# Designing a minibinder against a DUF1659 domain-containing protein

The target was a DUF1659 domain-containing protein from Aliicoccus persicus.

Target sequence: MLFKTSARFYFYELNEEGQERQRMRSIANVDVSADDQAITDLANVYEALTNDLYHLVEKQETSLLAR

Starting minibinder: SEEKELKKLFKKFEKMLKNGSSRRDILLTFLKMLKAAAKASTPEARKIIFKGADKADKTKDKKLAELIKQLLNVAKAFSEDFLKNMLDIVEKQ

The predicted pose of the binder on its target:
């Protein structure tokens, strides 16, 4: 049974040495009924609201296994 | 009441569309409308949300229109608590 879904949005920041470093924003407790389009739309909305630019969007799912 | 708050936010949203407020501020106001509409949970509240989305769709800012549609899709797929948490995160930045 699908128990948990989370989303991860990855972006780059420059460190003090001018090197690009990959950073991640984690969004916990995404509705387990959300499809991939809804998560993609969420990323686009977060980009607009935070002014970040995400180069990679992940969905992570955790399922409970019956015994 | 949540419906009164929604109507107040809608008037603000309309004004922001006319005077060319930033995409972020317009989108944030629509998110607040969605939160209020979810609490009110009435057909009238839903009608106001779709009226707002329609007004945004008719602006010349095609990117904003698309973002409003995407936020509406997010609202359909996620719970009221999720929308509240999204708003909290965004306002802390």
């Amino acid at each position: 049974m699908l128990f948990k879904t989370s989303a991860r949005f990855y972006f780059y920041e420059l460190n003090e040495e001018g090197q690009e470093r990959q950073r991640m924003r984690s969004i916990a407790n995404v509705d387990v009924s959300a499809d991939d389009q809804a998560i993609t739309d969420l990323a686009n909305v977060y980009e607009a609201l935070t002014n970040d630019l995400y180069h990679l969007v992940e969905k992570q799912e955790t399922s409970l296994l019956a015994r | 009441s949540e419906e009164k708050e929604l109507k107040k936010l809608f008037k603000k949203f309309e004004k922001m569309l006319k005077n060319g407020s930033s995409r972020r501020d317009i989108l944030l106001t629509f998110l607040k409308m969605l939160k209020a509409a979810a609490k009110a949970s009435t057909p009238e509240a839903r009608k106001i949300i779709f009226k707002g989305a329609d007004k945004a769709d008719k602006t010349k800012d095609k990117k904003l229109a698309e973002l409003i549609k995407q936020l509406l899709n997010v609202a359909k797929a996620f719970s009221e608590d999720f929308l509240k948490n999204m708003l909290d995160i965004v306002e802390k930045q």

All structures and binding outcomes described here came from computation, and none from experiment.

## Step 1: Arg24Asn + Gln70Met

This pair was inferior to the starting sequence by the score. In the binder's second helix, Asn24 kept arginine's hold on target Leu49 and added a hydrogen bond to the backbone of target Ala48. In the fourth helix, Met70 still lay against target Asp41 and Asn44, but lacked the amide that had hydrogen-bonded to Asn44. Losing that bond may have mattered, though neither change was tested alone.

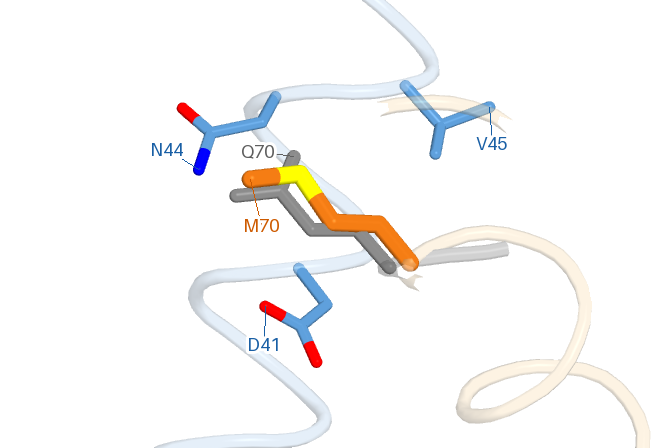
Gln70Met beside target Asp41, Asn44 and Val45, with the old side chain gray, the new one orange and the target's residues blue. Dashes in these pictures mark polar contacts in a single prediction; some don't hold up in repeat predictions, and the text doesn't count them.

## Step 2: Phe82Tyr

Predicted binding was about the same, so the parent sequence stayed. Phe82, in the binder's fifth helix, had rested on target Ile27 and Leu42. Tyrosine moved onto target Val30 and hydrogen-bonded to the loop backbone at Ala28, Asn29 and Val30. The new polar contacts may simply have offset the hydrophobic ones given up.

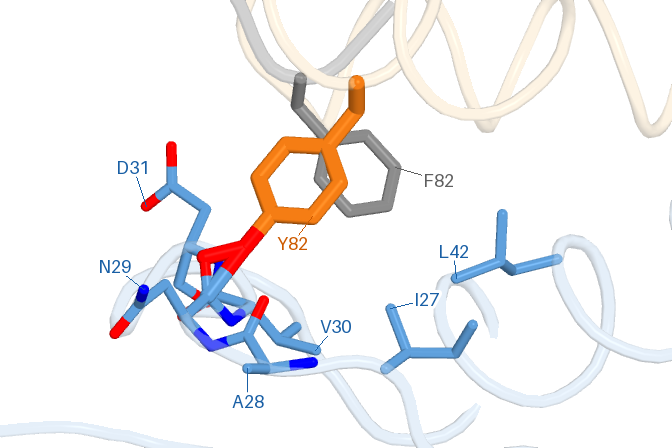
Phe82Tyr with target residues Ile27 through Asp31 and Leu42.

## Step 3: Asn73Asp + Met86Val

The result was a poorer predicted binder. Asn73, in the fourth helix, had hydrogen-bonded to target Asp41, whereas aspartate put one negative charge beside another. In the fifth helix, the shorter Val86 kept methionine's contact with target Tyr46 but no longer reached Leu42. Repulsion and thinner packing were both plausible causes.

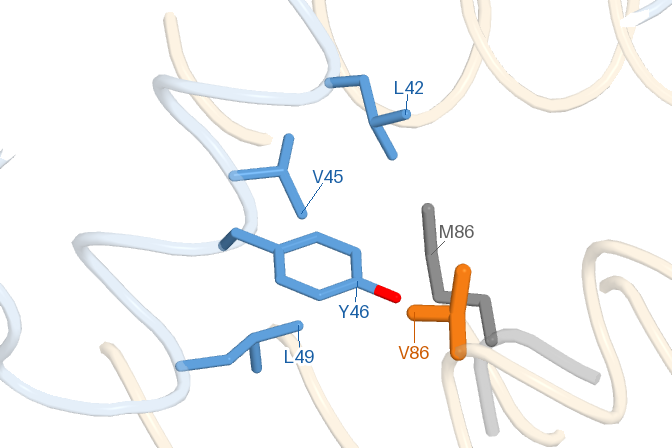
Met86Val near target Leu42, Val45, Tyr46 and Leu49.

## Step 4: Ala77Asn

This change left the score essentially level and was not kept. Ala77, in the binder's fourth helix, had only grazed target Asp31 and Ala38. Asparagine made firmer contact with Ala38, but binder Phe78 lost its own contact with that residue, so the exchange may have brought no net gain.

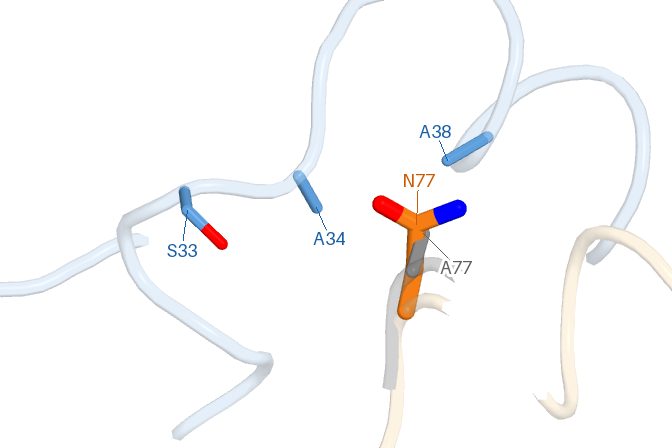
Ala77Asn alongside target Ser33, Ala34 and Ala38.

## Step 5: Arg24Asn + Val74Leu

By the score, this variant was inferior to the parent sequence. Asn24 hydrogen-bonded to the backbone of target Ala48 and Leu49, but lost arginine's packing against Leu49. Leu74, in the fourth helix, touched target Asp41 and Leu42 just as valine had.

Around it, the contacts shifted. Binder Gln70 took over from Asn73 in bonding to target Asp41, and binder Phe78 left target Ala38. The larger leucine may have crowded its neighbors, although Asn24 could also have been responsible.

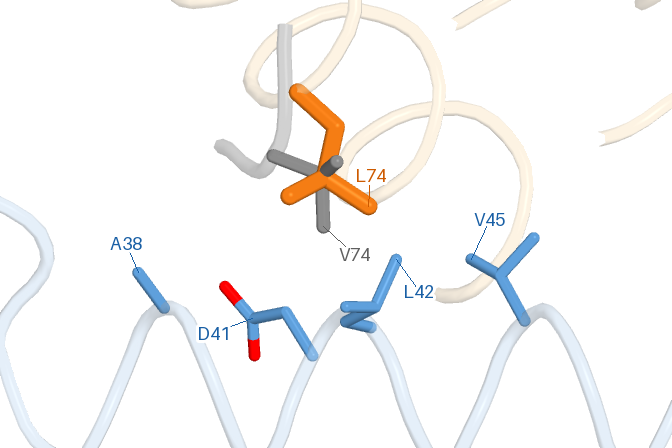
Val74Leu among target Ala38, Asp41, Leu42 and Val45.

## Step 6: Leu27Met + Phe78Leu

These changes gave a poorer predicted binder. Met27, in the binder's second helix, extended leucine's contact with target Leu49 to Val45 and Ala48. However, the loop residue Phe78 had covered target Val30, Ala34 and Ala38, and leucine there merely brushed Leu42. Removing the broad ring from that nonpolar patch seemed the likelier cost.

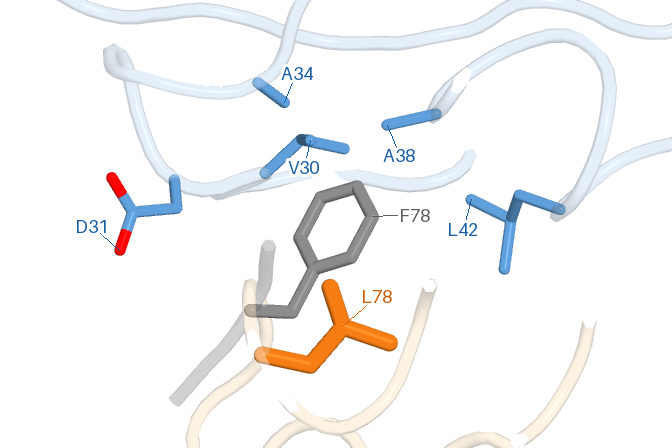
Phe78Leu with target Val30, Asp31, Ala34, Ala38 and Leu42.

## Step 7: Asn73His + Gln93Leu

The variant scored on a par with the parent sequence, which was retained. His73 preserved the hydrogen bond to target Asp41 and also leaned on Gln37 and Ala38. At the binder's C-terminus, Leu93 touched target Thr50 as glutamine had. Histidine apparently could stand in as a hydrogen-bond donor, but the added contacts brought no evident benefit.

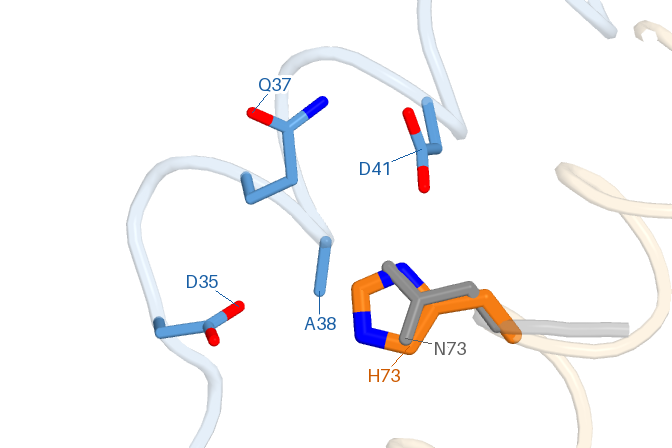
Asn73His facing target Asp35, Gln37, Ala38 and Asp41.

## Step 8: Ala77Tyr + Met86Phe

This combination was superior by the score and became the parent sequence. Where alanine had hardly reached the target, Tyr77 spread across Asp31, Ser33, Ala34 and Ala38, while binder Phe78 shifted from Ala34 and Ala38 to Leu42. Phe86 kept methionine's contacts with target Leu42 and Tyr46 and added Val45 and Leu49.

A flat ring can cover small residues such as alanine and serine well. Both changes widened the contact surface, however, so the gain could not be assigned to either.

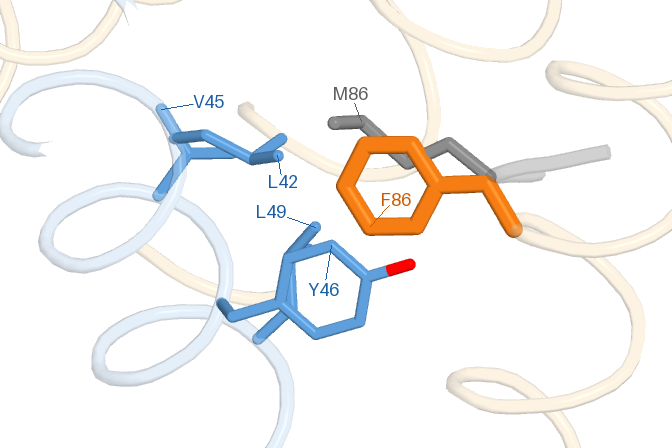
Met86Phe against target Leu42, Val45, Tyr46 and Leu49.

## Step 9: Leu67Ala + Asn73His

The pair was far inferior by the score, and the binder could not be placed reliably on the target. Leu67, in the fourth helix, had rested on target Asn44 and Ala48, and Asn73 had bonded to Asp41. Because His73 was tolerated in step 7, suspicion fell on trimming the leucine, though the surrounding sequence had changed since then.

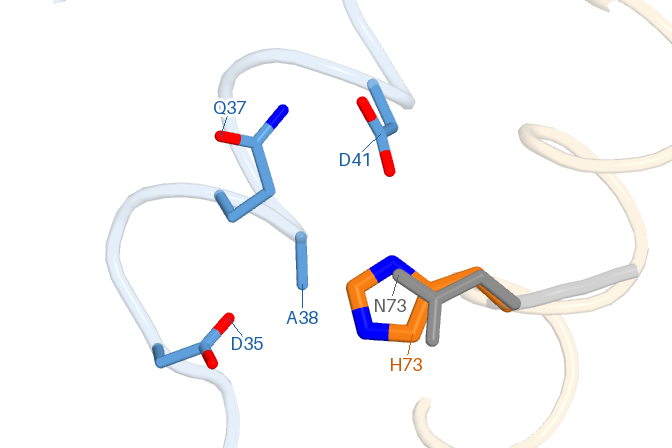
Asn73His with target Asp35, Gln37, Ala38 and Asp41.

## Step 10: Phe82Pro

Proline made the design a poorer predicted binder. In this parent sequence, Phe82 lay across target Ile27, Asn29 and Val30, of which proline retained only Asn29. A new backbone hydrogen bond between binder Tyr77 and target Asp31 did not compensate. The lost ring was a likely cause, and proline may also have disturbed the fifth helix.

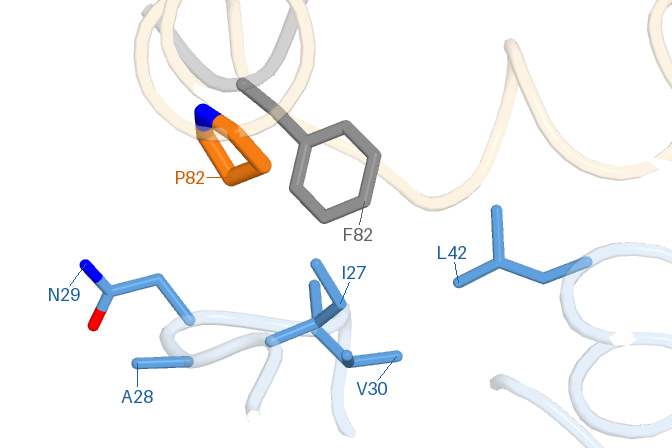
Phe82Pro near target Ile27, Ala28, Asn29, Val30 and Leu42.

## Step 11: Leu27Glu + Phe86Tyr

A far poorer predicted binder resulted, with no dependable model of the complex. Binder Leu27 had touched target Leu49, and Phe86 had covered target Leu42, Val45, Tyr46 and Leu49. The changes brought a charge and a hydroxyl to this hydrophobic face. Either could have been costly to bury without a polar partner.

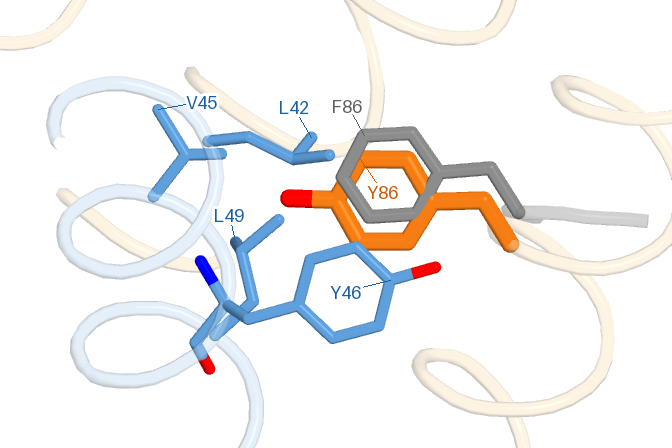
Phe86Tyr beside target Leu42, Val45, Tyr46 and Leu49.

## Step 12: Leu27Glu + Leu28Met

This variant was far inferior to the parent sequence by the score, and its position on the target was uncertain. Binder Leu28 had only skimmed target Leu49, and methionine preserved its nonpolar character. Glutamate in place of Leu27, which sat directly against Leu49, was shared with step 11 and was therefore the stronger suspect.

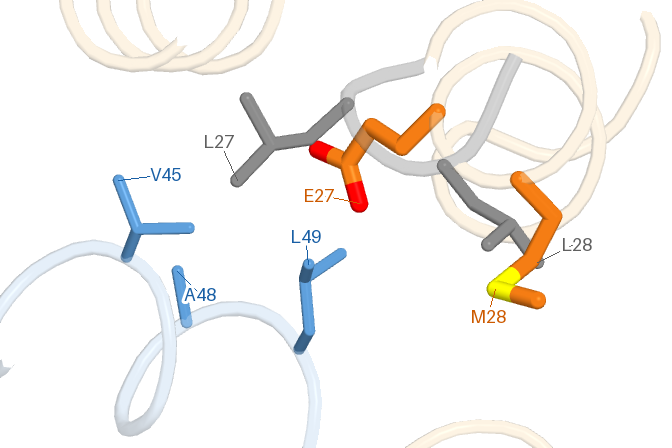
Leu27Glu + Leu28Met with target Val45, Ala48 and Leu49.

## Step 13: Leu27Val

On its own, this change was inferior by the score. Valine still touched target Leu49, while elsewhere binder Phe82 lost contact with target Val30. The local contacts did not explain the decline. Valine's shorter reach or weaker preference for helices might have contributed.

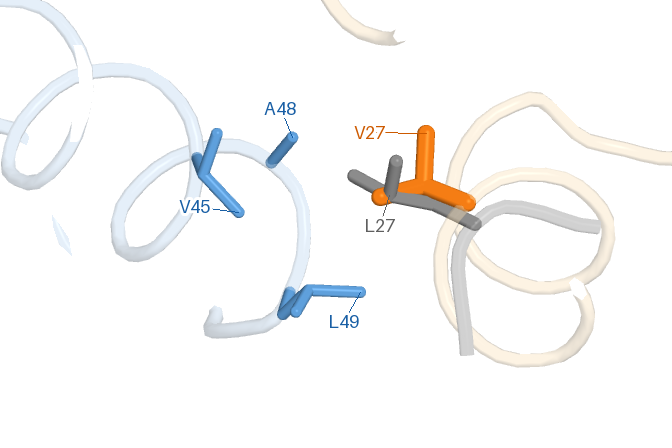
Leu27Val next to target Val45, Ala48 and Leu49.

## Step 14: Leu67Lys + Leu71Ile

The design became a far poorer predicted binder, and no trustworthy binding arrangement emerged. Binder Leu67 had covered target Asn44 and Ala48, while Leu71, a helical turn away, had rested on target Val45. Lysine introduced a charge, and isoleucine moved the branch point closer to the backbone. Together with step 9, this suggested that Leu67 mattered, without clearing Ile71.

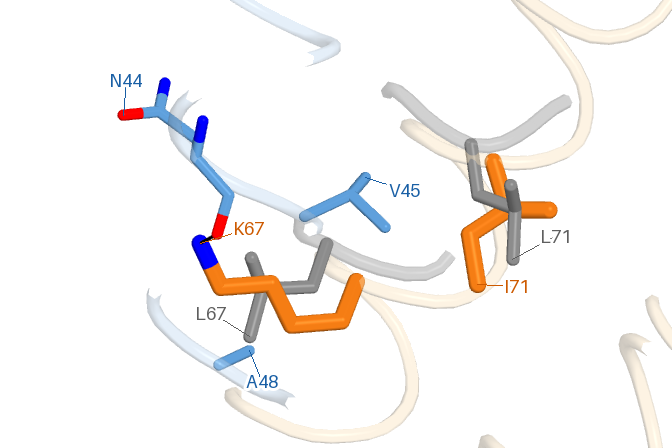
Leu67Lys + Leu71Ile opposite target Asn44, Val45 and Ala48.

## Step 15: Gln70Thr

The score hardly moved, and the parent sequence was unchanged. Threonine touched target Asp41 and Val45, where glutamine had touched Asp41 and Asn44. Binder Asn73 lost its hydrogen bond to Asp41, and Leu67 and Val74 lost contact with target Asn44 and Ala38, respectively. These particular contacts were apparently dispensable here, or were offset by the new one.

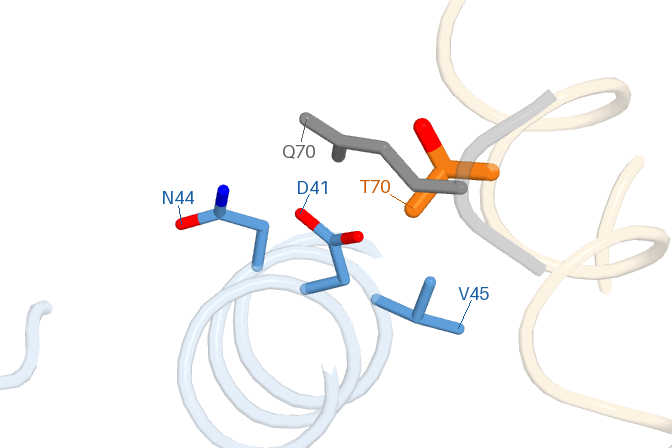
Gln70Thr with target Asp41, Asn44 and Val45.

## Step 16: Val74Ala + Val90Met

This pair produced a better predicted binder and was carried forward. Ala74 gave up valine's contacts with target Ala38 and Asp41, keeping Leu42. In the fifth helix, Met90 reached target Tyr46 and Thr50 as well as Leu49, which valine had already touched.

The long, flexible methionine may have covered the end of the target helix more fully, and alanine may have eased a tight spot. Their contributions were not separated.

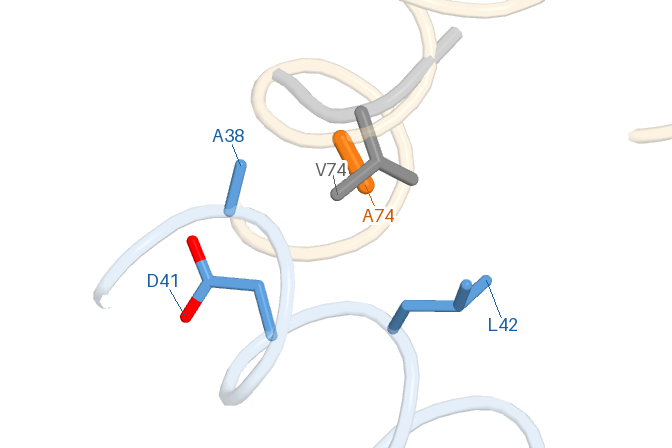
Val74Ala near target Ala38, Asp41 and Leu42.

## Step 17: Leu27Met + Asn73Asp

Against the new parent sequence, this variant was far inferior by the score. Binder Leu27 had by now only light contact with target Ala48 and Leu49, and methionine settled onto Val45 and Leu49. Asp73 again replaced a hydrogen bond to target Asp41 with a like charge. Binder Arg24 and Ala74 also lost their packing against target Leu49 and Leu42, respectively.

Repulsion was the readiest explanation, since the hydrogen bond had vanished harmlessly in step 15. Still, Met27 had also appeared only in inferior variants.

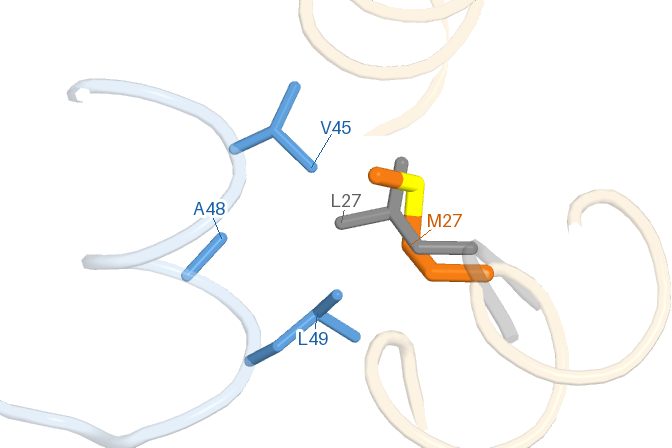
Leu27Met beside target Val45, Ala48 and Leu49.

## Step 18: Phe86Met

Restoring methionine was superior by the score, and the change was kept. Met86 touched target Leu42 and Tyr46 but gave up phenylalanine's contact with Leu49, while binder Phe82 regained a contact with target Val30 that it had lost in step 16.

With Met90 already covering Leu49, a flexible side chain may have fitted better than a ring. This hinted that Tyr77 had driven the gain in step 8, though the sequence context differed.

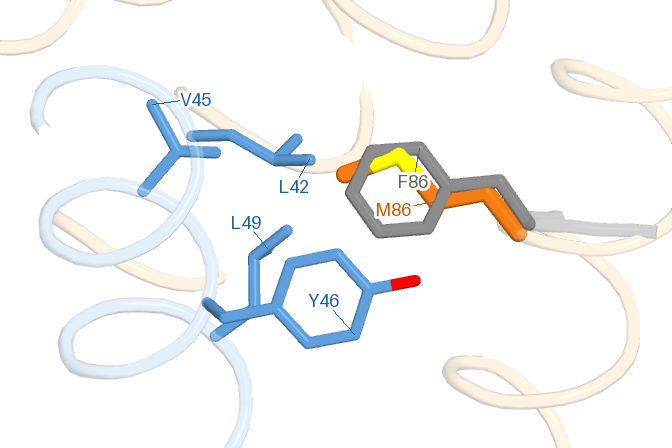
Phe86Met with target Leu42, Val45, Tyr46 and Leu49.

## The final design

The best design, from step 18, differed from the start by Val74Ala + Ala77Tyr + Val90Met. It was a far better predicted binder than the starting sequence, with a confidently modelled interface.

Final sequence: SEEKELKKLFKKFEKMLKNGSSRRDILLTFLKMLKAAAKASTPEARKIIFKGADKADKTKDKKLAELIKQLLNAAKYFSEDFLKNMLDIMEKQ

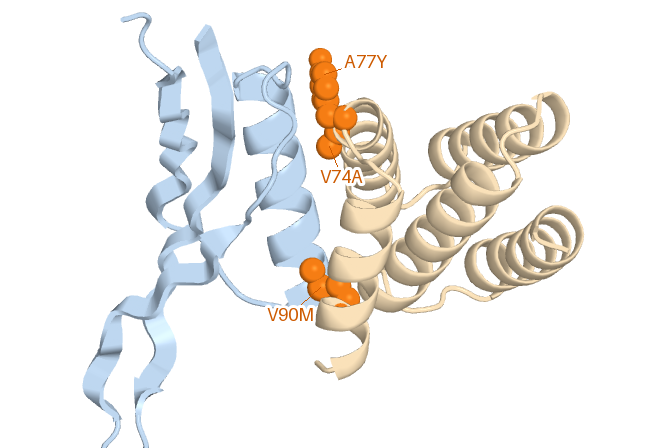
The whole final complex, with the target pale blue, the binder pale orange and the side chains that differ from the start as orange spheres.

## What this target wants from a binder

The predictions favored nonpolar coverage of the target helix face formed by Leu42, Val45, Tyr46, Ala48 and Leu49. The binder supplied it through leucines at 27, 67 and 71 and flexible methionines at 86 and 90, with a small alanine at 74. Bigger was not always better, as methionine outscored phenylalanine at 86 in the final setting.

Toward the target's Ile27 to Ala38 stretch, the predictions favored aromatic rings: tyrosine at binder position 77 and phenylalanine or tyrosine at 82. Phenylalanine at 78, which ended up on target Leu42, also looked worth keeping. Along the polar edge, they supported a neutral donor such as asparagine or histidine at 73 facing target Asp41, and accepted glutamine or threonine at 70. Binder Arg24 bonded to the backbone of target Leu49, and both variants replacing it scored lower.

The predictions argued against an acid at binder position 73, a charge at 27 or 67, and alanine at 67. Those warnings came from paired changes and remain inferences, whereas valine at 27 and proline at 82 each lowered predicted binding on their own.